Building a nanobody against a biotin carboxyl carrier protein, one substitution at a time

The target is the biotin carboxyl carrier protein of acetyl-CoA carboxylase from Micromonospora, and the binder is a nanobody. Residues are numbered sequentially along each chain.

Target sequence: MVEVEWPEGTPGVAATVPAVPLVEADAGLHYVCAPMVATLYLAPSPGADPFVSEGDHVVPGQQVAILEAMKMMIPVEADRAGEVVKVLVPNATPVEYGERLIALAVSEG

Starting nanobody: EVQLVESGGGLVQTGDSLRLSCAASGSTEDAYYMAWFRQAPGKQRELVARVYRTGGKDYADFAKVRFTISRDTAKQTVYLQMSSLRPEDTAVYYCAVVDEYGTYWGQGTQVTVSS

Predicted structure:
């Protein structure tokens, strides 16, 4: 008898290998992207302070926005430490899969 | 499109100062930041310093005290003032400009610090 458990895979980020003469293609630029079609909110409620603003430093796991899809609210978290260099999408704005939401300058620390 | 030309590298002795310059051939006013990176032989390229569109600056730990990044927006130029140079600062130094369209790299300028 086999209990089928979905094995814990490594949810790996696919490695990108640049083919051009470069040493560091992104120079520390990283985008937080939408994982689904949703509506983006930049604050936890109307009138609240935004989660982040340009110039803020963030750490991995820090919430930077919320996506609303159907009846679900899904937190968007920074996956890298760094400085927010641009918030690319306004509050309460529909977004598509893969759409760039926030640009980070990744920090060494 | 932006083209970057670094200059100011060379052979110097421990304790010397150098100023690196990076001239851009196009507008950099929309850049998120401009930066200096370095790569020593056998090592990965590492951030030295960057200056944001807002004027804020970040430095790697090894550079905090001895190096200063600055930007002349009118000349489309970023500088790296390096002081109290040590042999471990020997590397190729690269300028980068980062904007919404991508990252633009210069060709690099060699800095060699002898004992």

The structures and the outcomes below are all computed, none measured, so read every effect on binding as a model's prediction.

Round 1 takes the starting design and makes T103Y, in CDR3. The predicted verdict is a badly impaired binder, and the starting design stays the running best. T103's side chain hydrogen-bonds to the backbone of the target's D26 and rests against its A27. With tyrosine the model can't place the complex with confidence. A likely reason is size: the ring is much bulkier than threonine.

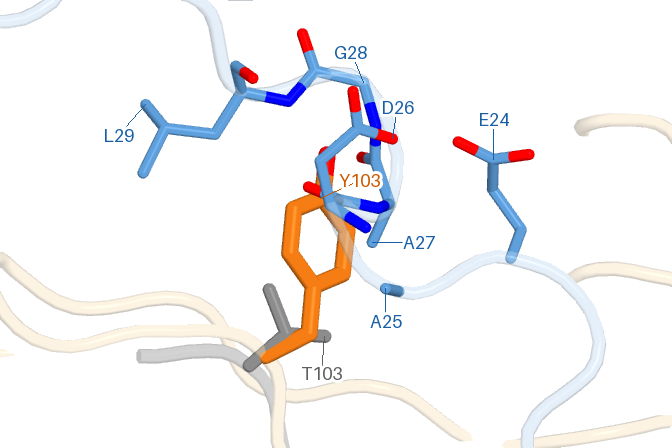
T103Y in close-up, laid onto the earlier design's pose, with the old side chain gray, the new one orange and target residues including D26 and A27 blue. The close-ups each come from a single predicted structure, whose polar contacts are dashed; the text counts only contacts that most of the models share.

Round 2 combines Y32G in CDR1 with A96F and T103S in CDR3. Should the binder carry all three, its affinity is predicted to fall a long way, so the starting design remains the running best. Y32 packs against the target's L29, V85 and K86, and glycine has no side chain to do that, which may contribute. A96 had no lasting contact, and T103 had the D26 hydrogen bond. The variant has no trustworthy pose, and the three effects can't be separated.

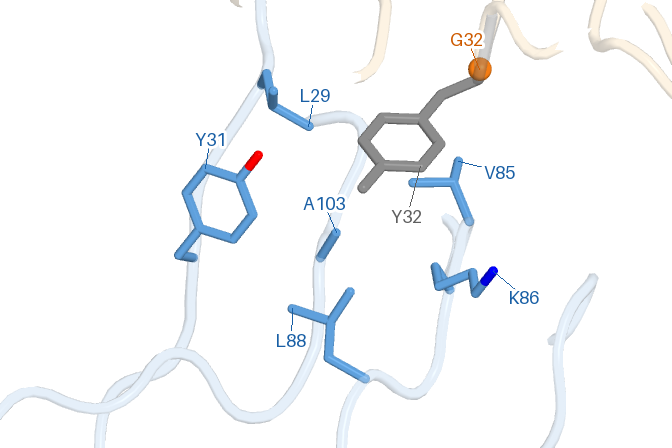
Y32G in close-up, laid onto the earlier design's pose, near target residues L29, V85 and K86.

Round 3 makes a single change in CDR1, Y32W. It is worth a look, because it is predicted to improve binding, and it becomes the running best. W32 keeps tyrosine's contacts with the target's L29, V85 and K86 and adds Y31, L88 and A103. The larger aromatic surface probably suits this mostly greasy patch better.

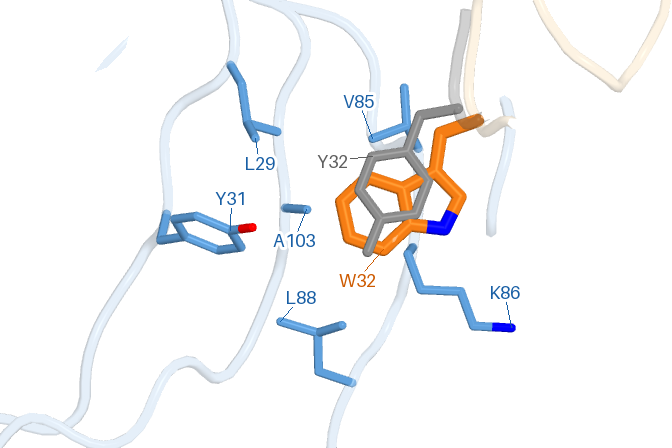
Y32W in close-up, with target residues L29, Y31, V85, K86, L88 and A103.

Round 4 adds D58H, in CDR2, to the W32 design. The predicted verdict is a severely impaired binder, and the running best is unchanged. D58 sits near the target's E83, negative beside negative, so its removal might have been expected to help. Instead the model loses confidence in the pose, and the contacts don't explain why.

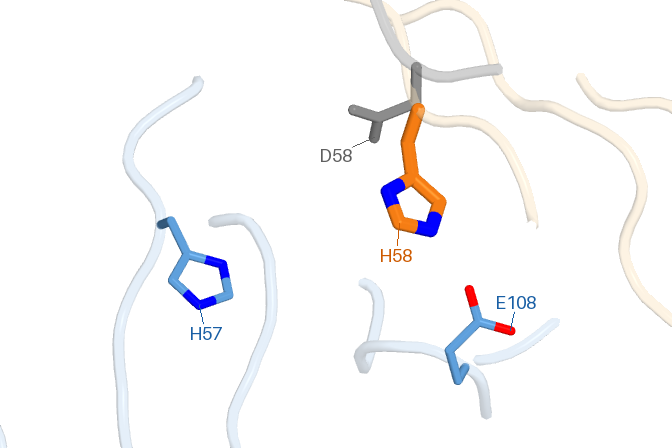
D58H in close-up, with target residues H57 and E108.

Round 5 tries Y33F, in CDR1. Should the binder carry it, its affinity is predicted to fall, and the W32 design stays the running best. Y33's side chain hydrogen-bonds to the backbone of the target's A27 and L29 and packs on A27, V85 and A105. F33 keeps only the packing on A27 and A105. Phenylalanine has no hydroxyl, so losing those hydrogen bonds is the likely cost.

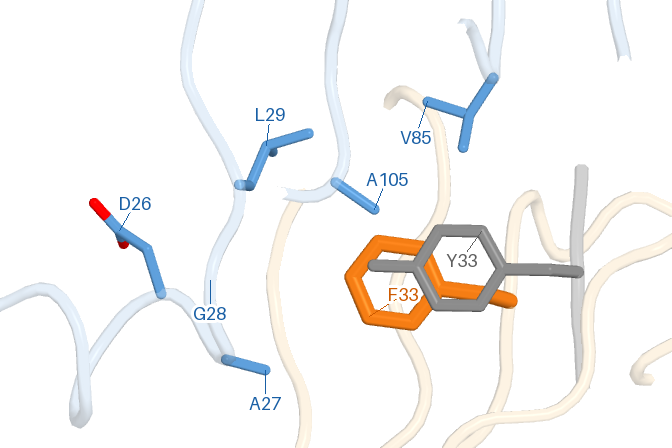
Y33F in close-up, with target residues A27, L29, V85 and A105 among those drawn.

Round 6 makes W32F + Y33F + Y52F + K57L, the last two in CDR2. This set is predicted to impair binding severely, and the running best holds. F32 loses W32's contacts with the target's Y31 and L88, F33 again lacks the hydrogen bonds, and F52 packs much as Y52 did, on E83, V85 and A105. Position 57 touches nothing steadily. T103 also loses its hydrogen bond to D26. The smaller ring at 32 and the missing hydroxyl at 33 may both count.

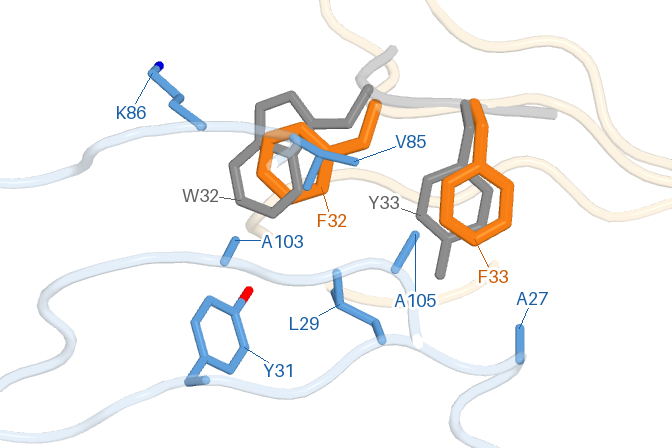
W32F and Y33F in close-up, with target residues including A27, L29, Y31 and V85.

Round 7 makes Y33F + R53W + T103E, spanning all three CDRs. The predicted verdict is an impaired binder, and the W32 design is still the running best. R53 had a salt bridge to the target's E54 but sat near the like-charged K86. W53 packs on both and hydrogen-bonds to the backbone of V85. E103 hydrogen-bonds to the backbone of A27, yet lies close to D26, where two negative charges should repel. The pose shifts, so no single edit can be blamed.

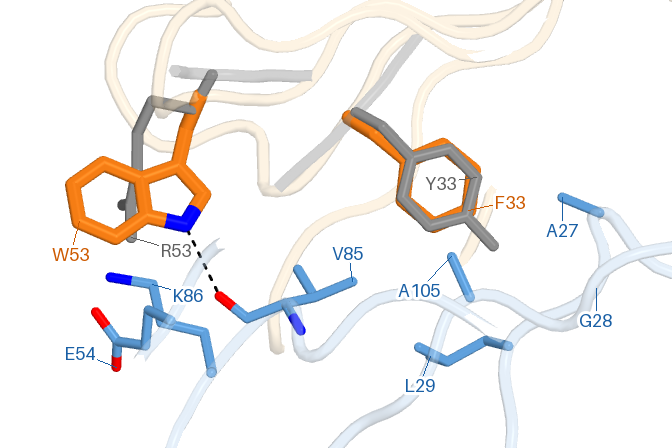
Y33F and R53W in close-up, with target residues including A27, L29, E54, V85 and K86.

Round 8 makes Y33F + Y52T + R53W + D58H. With all four, the binder's affinity is predicted to rise, and this design becomes the running best. F33 packs on the target's A27, L29 and A105. T52 gives up A105 but hydrogen-bonds to E83, W53 packs on E54 and bonds to the backbone of V85, and H58 bonds to the backbone of S107. T54 now reaches G55 and E83 as well, while T103 loses D26. Y33F and D58H each did badly alone, so the gain seems to depend on the combination and the shifted pose.

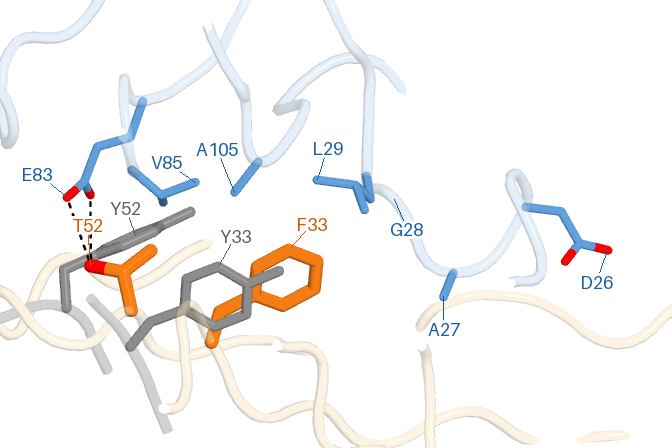
Y33F and Y52T in close-up, with target residues including A27, L29, E83, V85 and A105.

Round 9 makes F33Y + T52V + H58L in the first two CDRs and Y104W in CDR3. The group is predicted to impair binding, so the running best stands. Y33 regains its hydrogen bonds to the backbone of the target's A27 and L29. V52 loses the one to E83, and L58 the one to S107, keeping only packing. Position 104 has no steady contact in either form. Swapping polar side chains for greasy ones at 52 and 58 may outweigh the gain at 33.

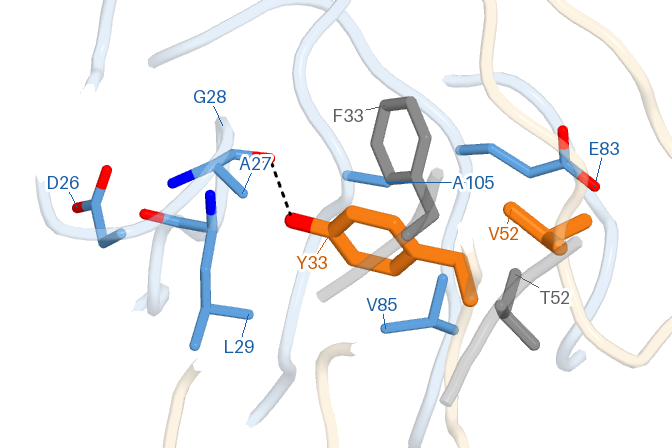
F33Y and T52V in close-up, with target residues including A27, L29, E83 and V85.

Round 10 makes R50Q in CDR2 with T103K and Y104F in CDR3. The predicted verdict is a badly impaired binder, and the running best does not change. R50's side chain hydrogen-bonds to the target's S107 and to the backbone of A105 and V106. Glutamine is shorter and uncharged, and may not replace that. The new pose is too uncertain to read, and T103 and Y104 changed too.

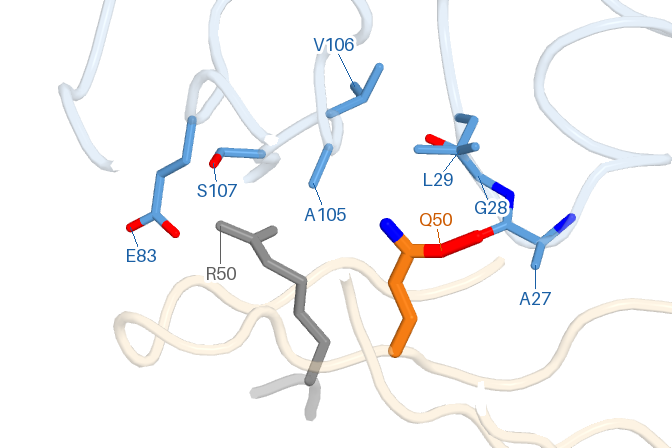
R50Q in close-up, with target residues including A105, V106 and S107.

Round 11 makes V98I + Y101Q + T103R, all in CDR3. Should the binder carry them, its affinity is predicted to fall sharply, and the round 8 design stays the running best. I98 keeps the packing on the target's L29 and adds A27, R103 still packs on A27, and position 101 makes no steady contact. The pose shifts, with T54 losing G55 and W105 losing A27. Those losses look small beside the size of the drop, which the contacts leave largely unexplained.

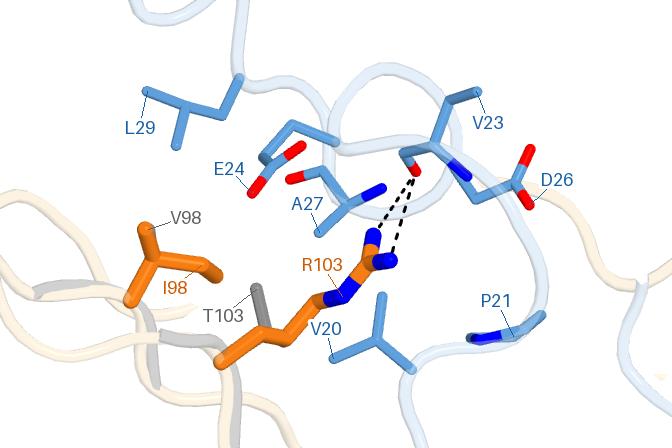
T103R and V98I in close-up, the old binder laid onto the new pose, with target residues including D26, A27 and L29.

Round 12 makes R50Q + T52L + T54R + G56L, all in CDR2. The set is predicted to impair binding severely, and the running best is kept. It puts at risk R50's hydrogen bonds to the backbone of the target's A105 and V106, and those from T52 and T54 to E83; G56 only grazes E83. Leucine can't hydrogen-bond through its side chain, which may hurt at 52. No reliable pose emerges, so the blame can't be divided.

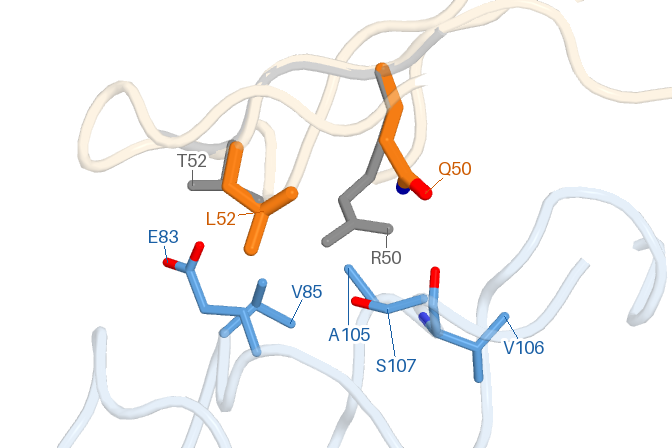
R50Q and T52L in close-up, laid onto the earlier design's pose, with target residues E83, V85, A105, V106 and S107.

Round 13 makes A31V in CDR1 with D99T and T103E in CDR3. The predicted verdict is an improved binder, and it becomes the running best. Positions 31 and 99 have no steady contact before or after. E103 keeps T103's packing on the target's A27 and adds a hydrogen bond to its backbone, though it sits near the like-charged D26. That bond may help, but the three edits were never separated.

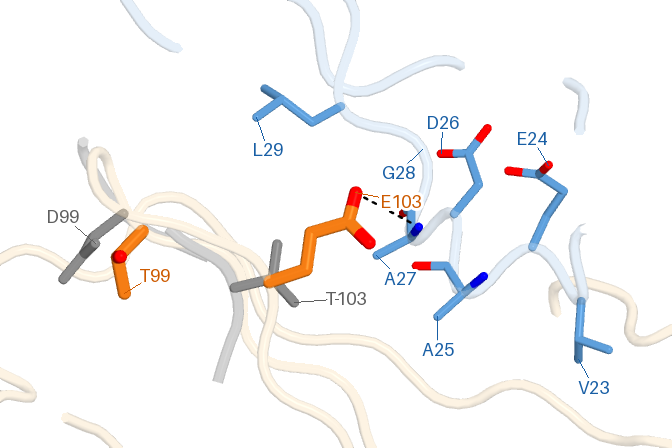
T103E and D99T in close-up, with target residues including D26, A27 and L29.

Round 14 makes W32Y + F33Y in CDR1 and R50P + T54I in CDR2. Should the binder carry all four, its affinity is predicted to drop steeply, and the running best stays put. W32's broad packing and R50's hydrogen bonds to the target's A105 and V106 are both at stake, as is T54's to E83. Proline and isoleucine side chains can't form hydrogen bonds, a plausible part of the loss. The model offers no dependable pose.

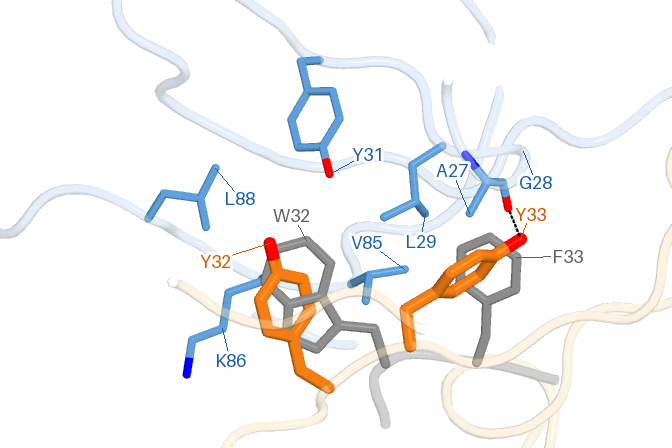
W32Y and F33Y in close-up, with target residues including A27, L29, Y31, V85 and K86.

Round 15 makes F33L + T52K + A96W + E103F. Together they are predicted to impair binding badly, leaving the running best as it was. F33 packs on the target's A27, G28, L29 and A105, T52 hydrogen-bonds to E83, E103 to the backbone of A27, and A96 makes only slight contact with A27. Phenylalanine at 103 can't supply that hydrogen bond, which may matter, but the pose is again unreliable.

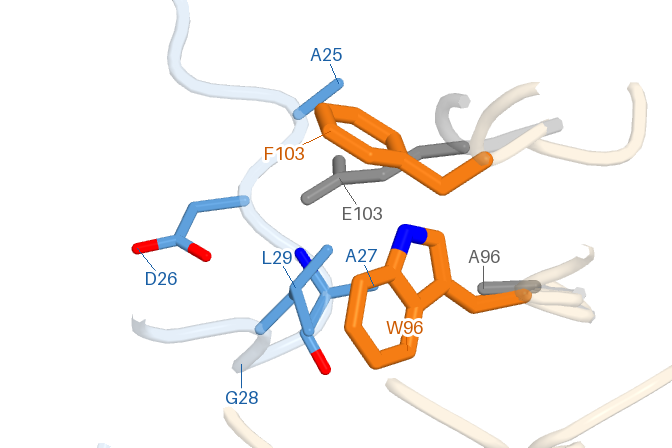
E103F and A96W in close-up, laid onto the earlier design's pose, with target residues A25, D26, A27, G28 and L29.

Round 16 makes W53R + H58D + E103T, putting three starting residues back. The predicted verdict is a severely impaired binder, and the round 13 design remains the running best. R53 finds no steady partner where W53 had the target's E54, K86 and V85. D58 makes only glancing contact where H58 bonded to S107, and T103 moves to V23 and E24. The lost contacts at 53 and 58 fit the drop, though not one by one.

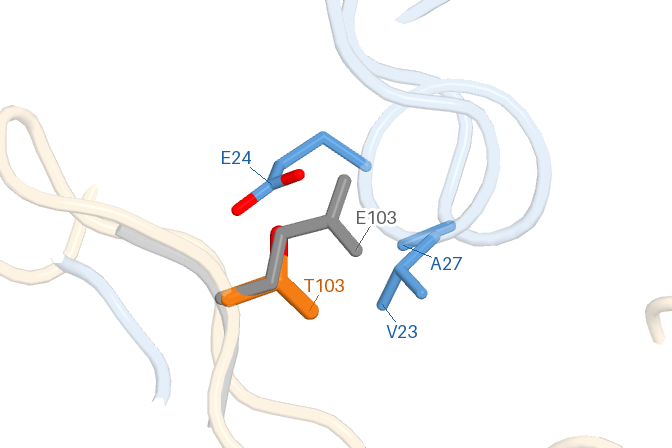
E103T in close-up, the old binder laid onto the new pose, with target residues V23, E24 and A27.

Round 17 makes W32I + F33S + W53L + A96L. Should the binder carry these, its affinity is predicted to fall heavily, and the running best is unchanged. Three aromatic side chains go, at 32, 33 and 53, which between them cover the target's L29, V85, K86 and A105. Losing that much aromatic surface is a likely cause, although no confident model shows what replaces it.

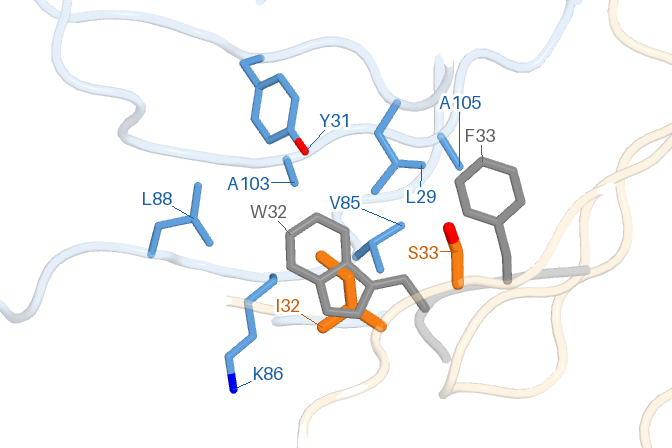
W32I and F33S in close-up, with target residues including L29, Y31, V85, K86 and A105.

Round 18 makes F33S + R50S + T54V + H58R. This group is predicted to impair binding severely, and the running best survives. F33's packing, the hydrogen bonds of R50 and H58 to the target's backbone, and T54's to E83 are all put at risk. Serine is much smaller than either residue it replaces, which may leave gaps at 33 and 50. The resulting pose can't be trusted.

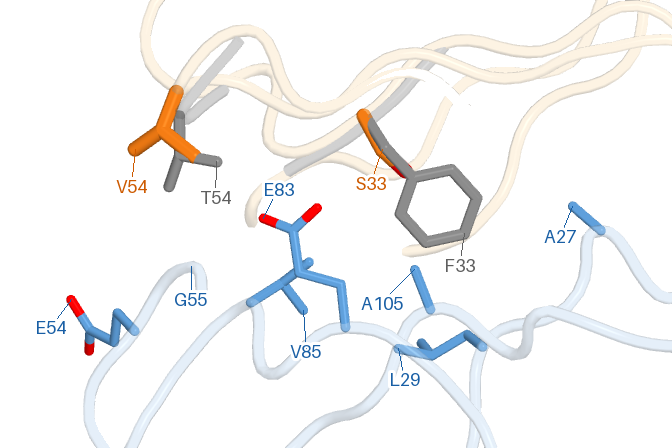
F33S and T54V in close-up, laid onto the earlier design's pose, with target residues including A27, L29, G55 and E83.

The best design overall is the one from round 13, predicted to bind far better than the start. It carries A31V + Y32W + Y33F + Y52T + R53W + D58H + D99T + T103E.

Final nanobody: EVQLVESGGGLVQTGDSLRLSCAASGSTEDVWFMAWFRQAPGKQRELVARVTWTGGKHYADFAKVRFTISRDTAKQTVYLQMSSLRPEDTAVYYCAVVTEYGEYWGQGTQVTVSS

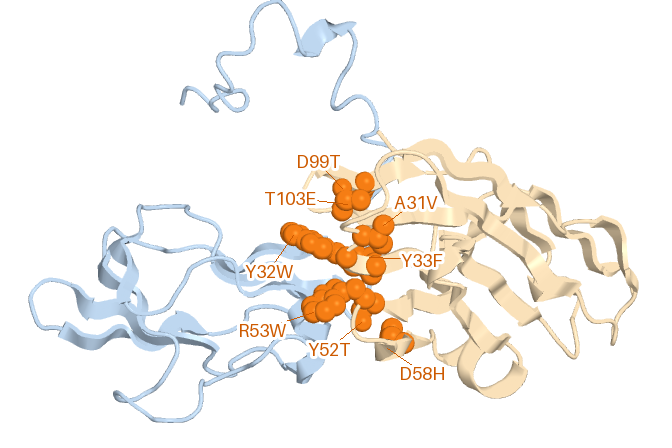
The whole final complex, target pale blue and binder pale orange, with the side chains that differ from the start shown as orange spheres.

What does this target want from a binder? The predictions favor a large aromatic at 32, over the target's L29, V85 and K86. Tryptophan beating tyrosine there is the clearest lesson, since it was tested alone. Position 33 wants an aromatic too, but which one depends on its surroundings: tyrosine beat phenylalanine alone, yet phenylalanine belongs to the best design. Serine and leucine there appeared only in failing groups.

In CDR2, the predictions favor keeping R50, which holds the backbone of A105 and V106; glutamine, proline and serine all came with large losses, though never alone. Small, polar threonines at 52 and 54 suit E83, and greasy or charged replacements fared badly in groups. W53 and H58 work in the final setting, reaching V85 and S107, but H58 failed alone in an earlier one.

Position 103, beside D26 and A27, is touchy. Tyrosine failed there alone, and glutamate appeared in both a losing and a winning set. It is also wise to avoid bulk at 96, where phenylalanine, tryptophan and leucine all sat in failing groups. Above all, the predictions favor judging substitutions in context, because some that fail alone belong to the best combination.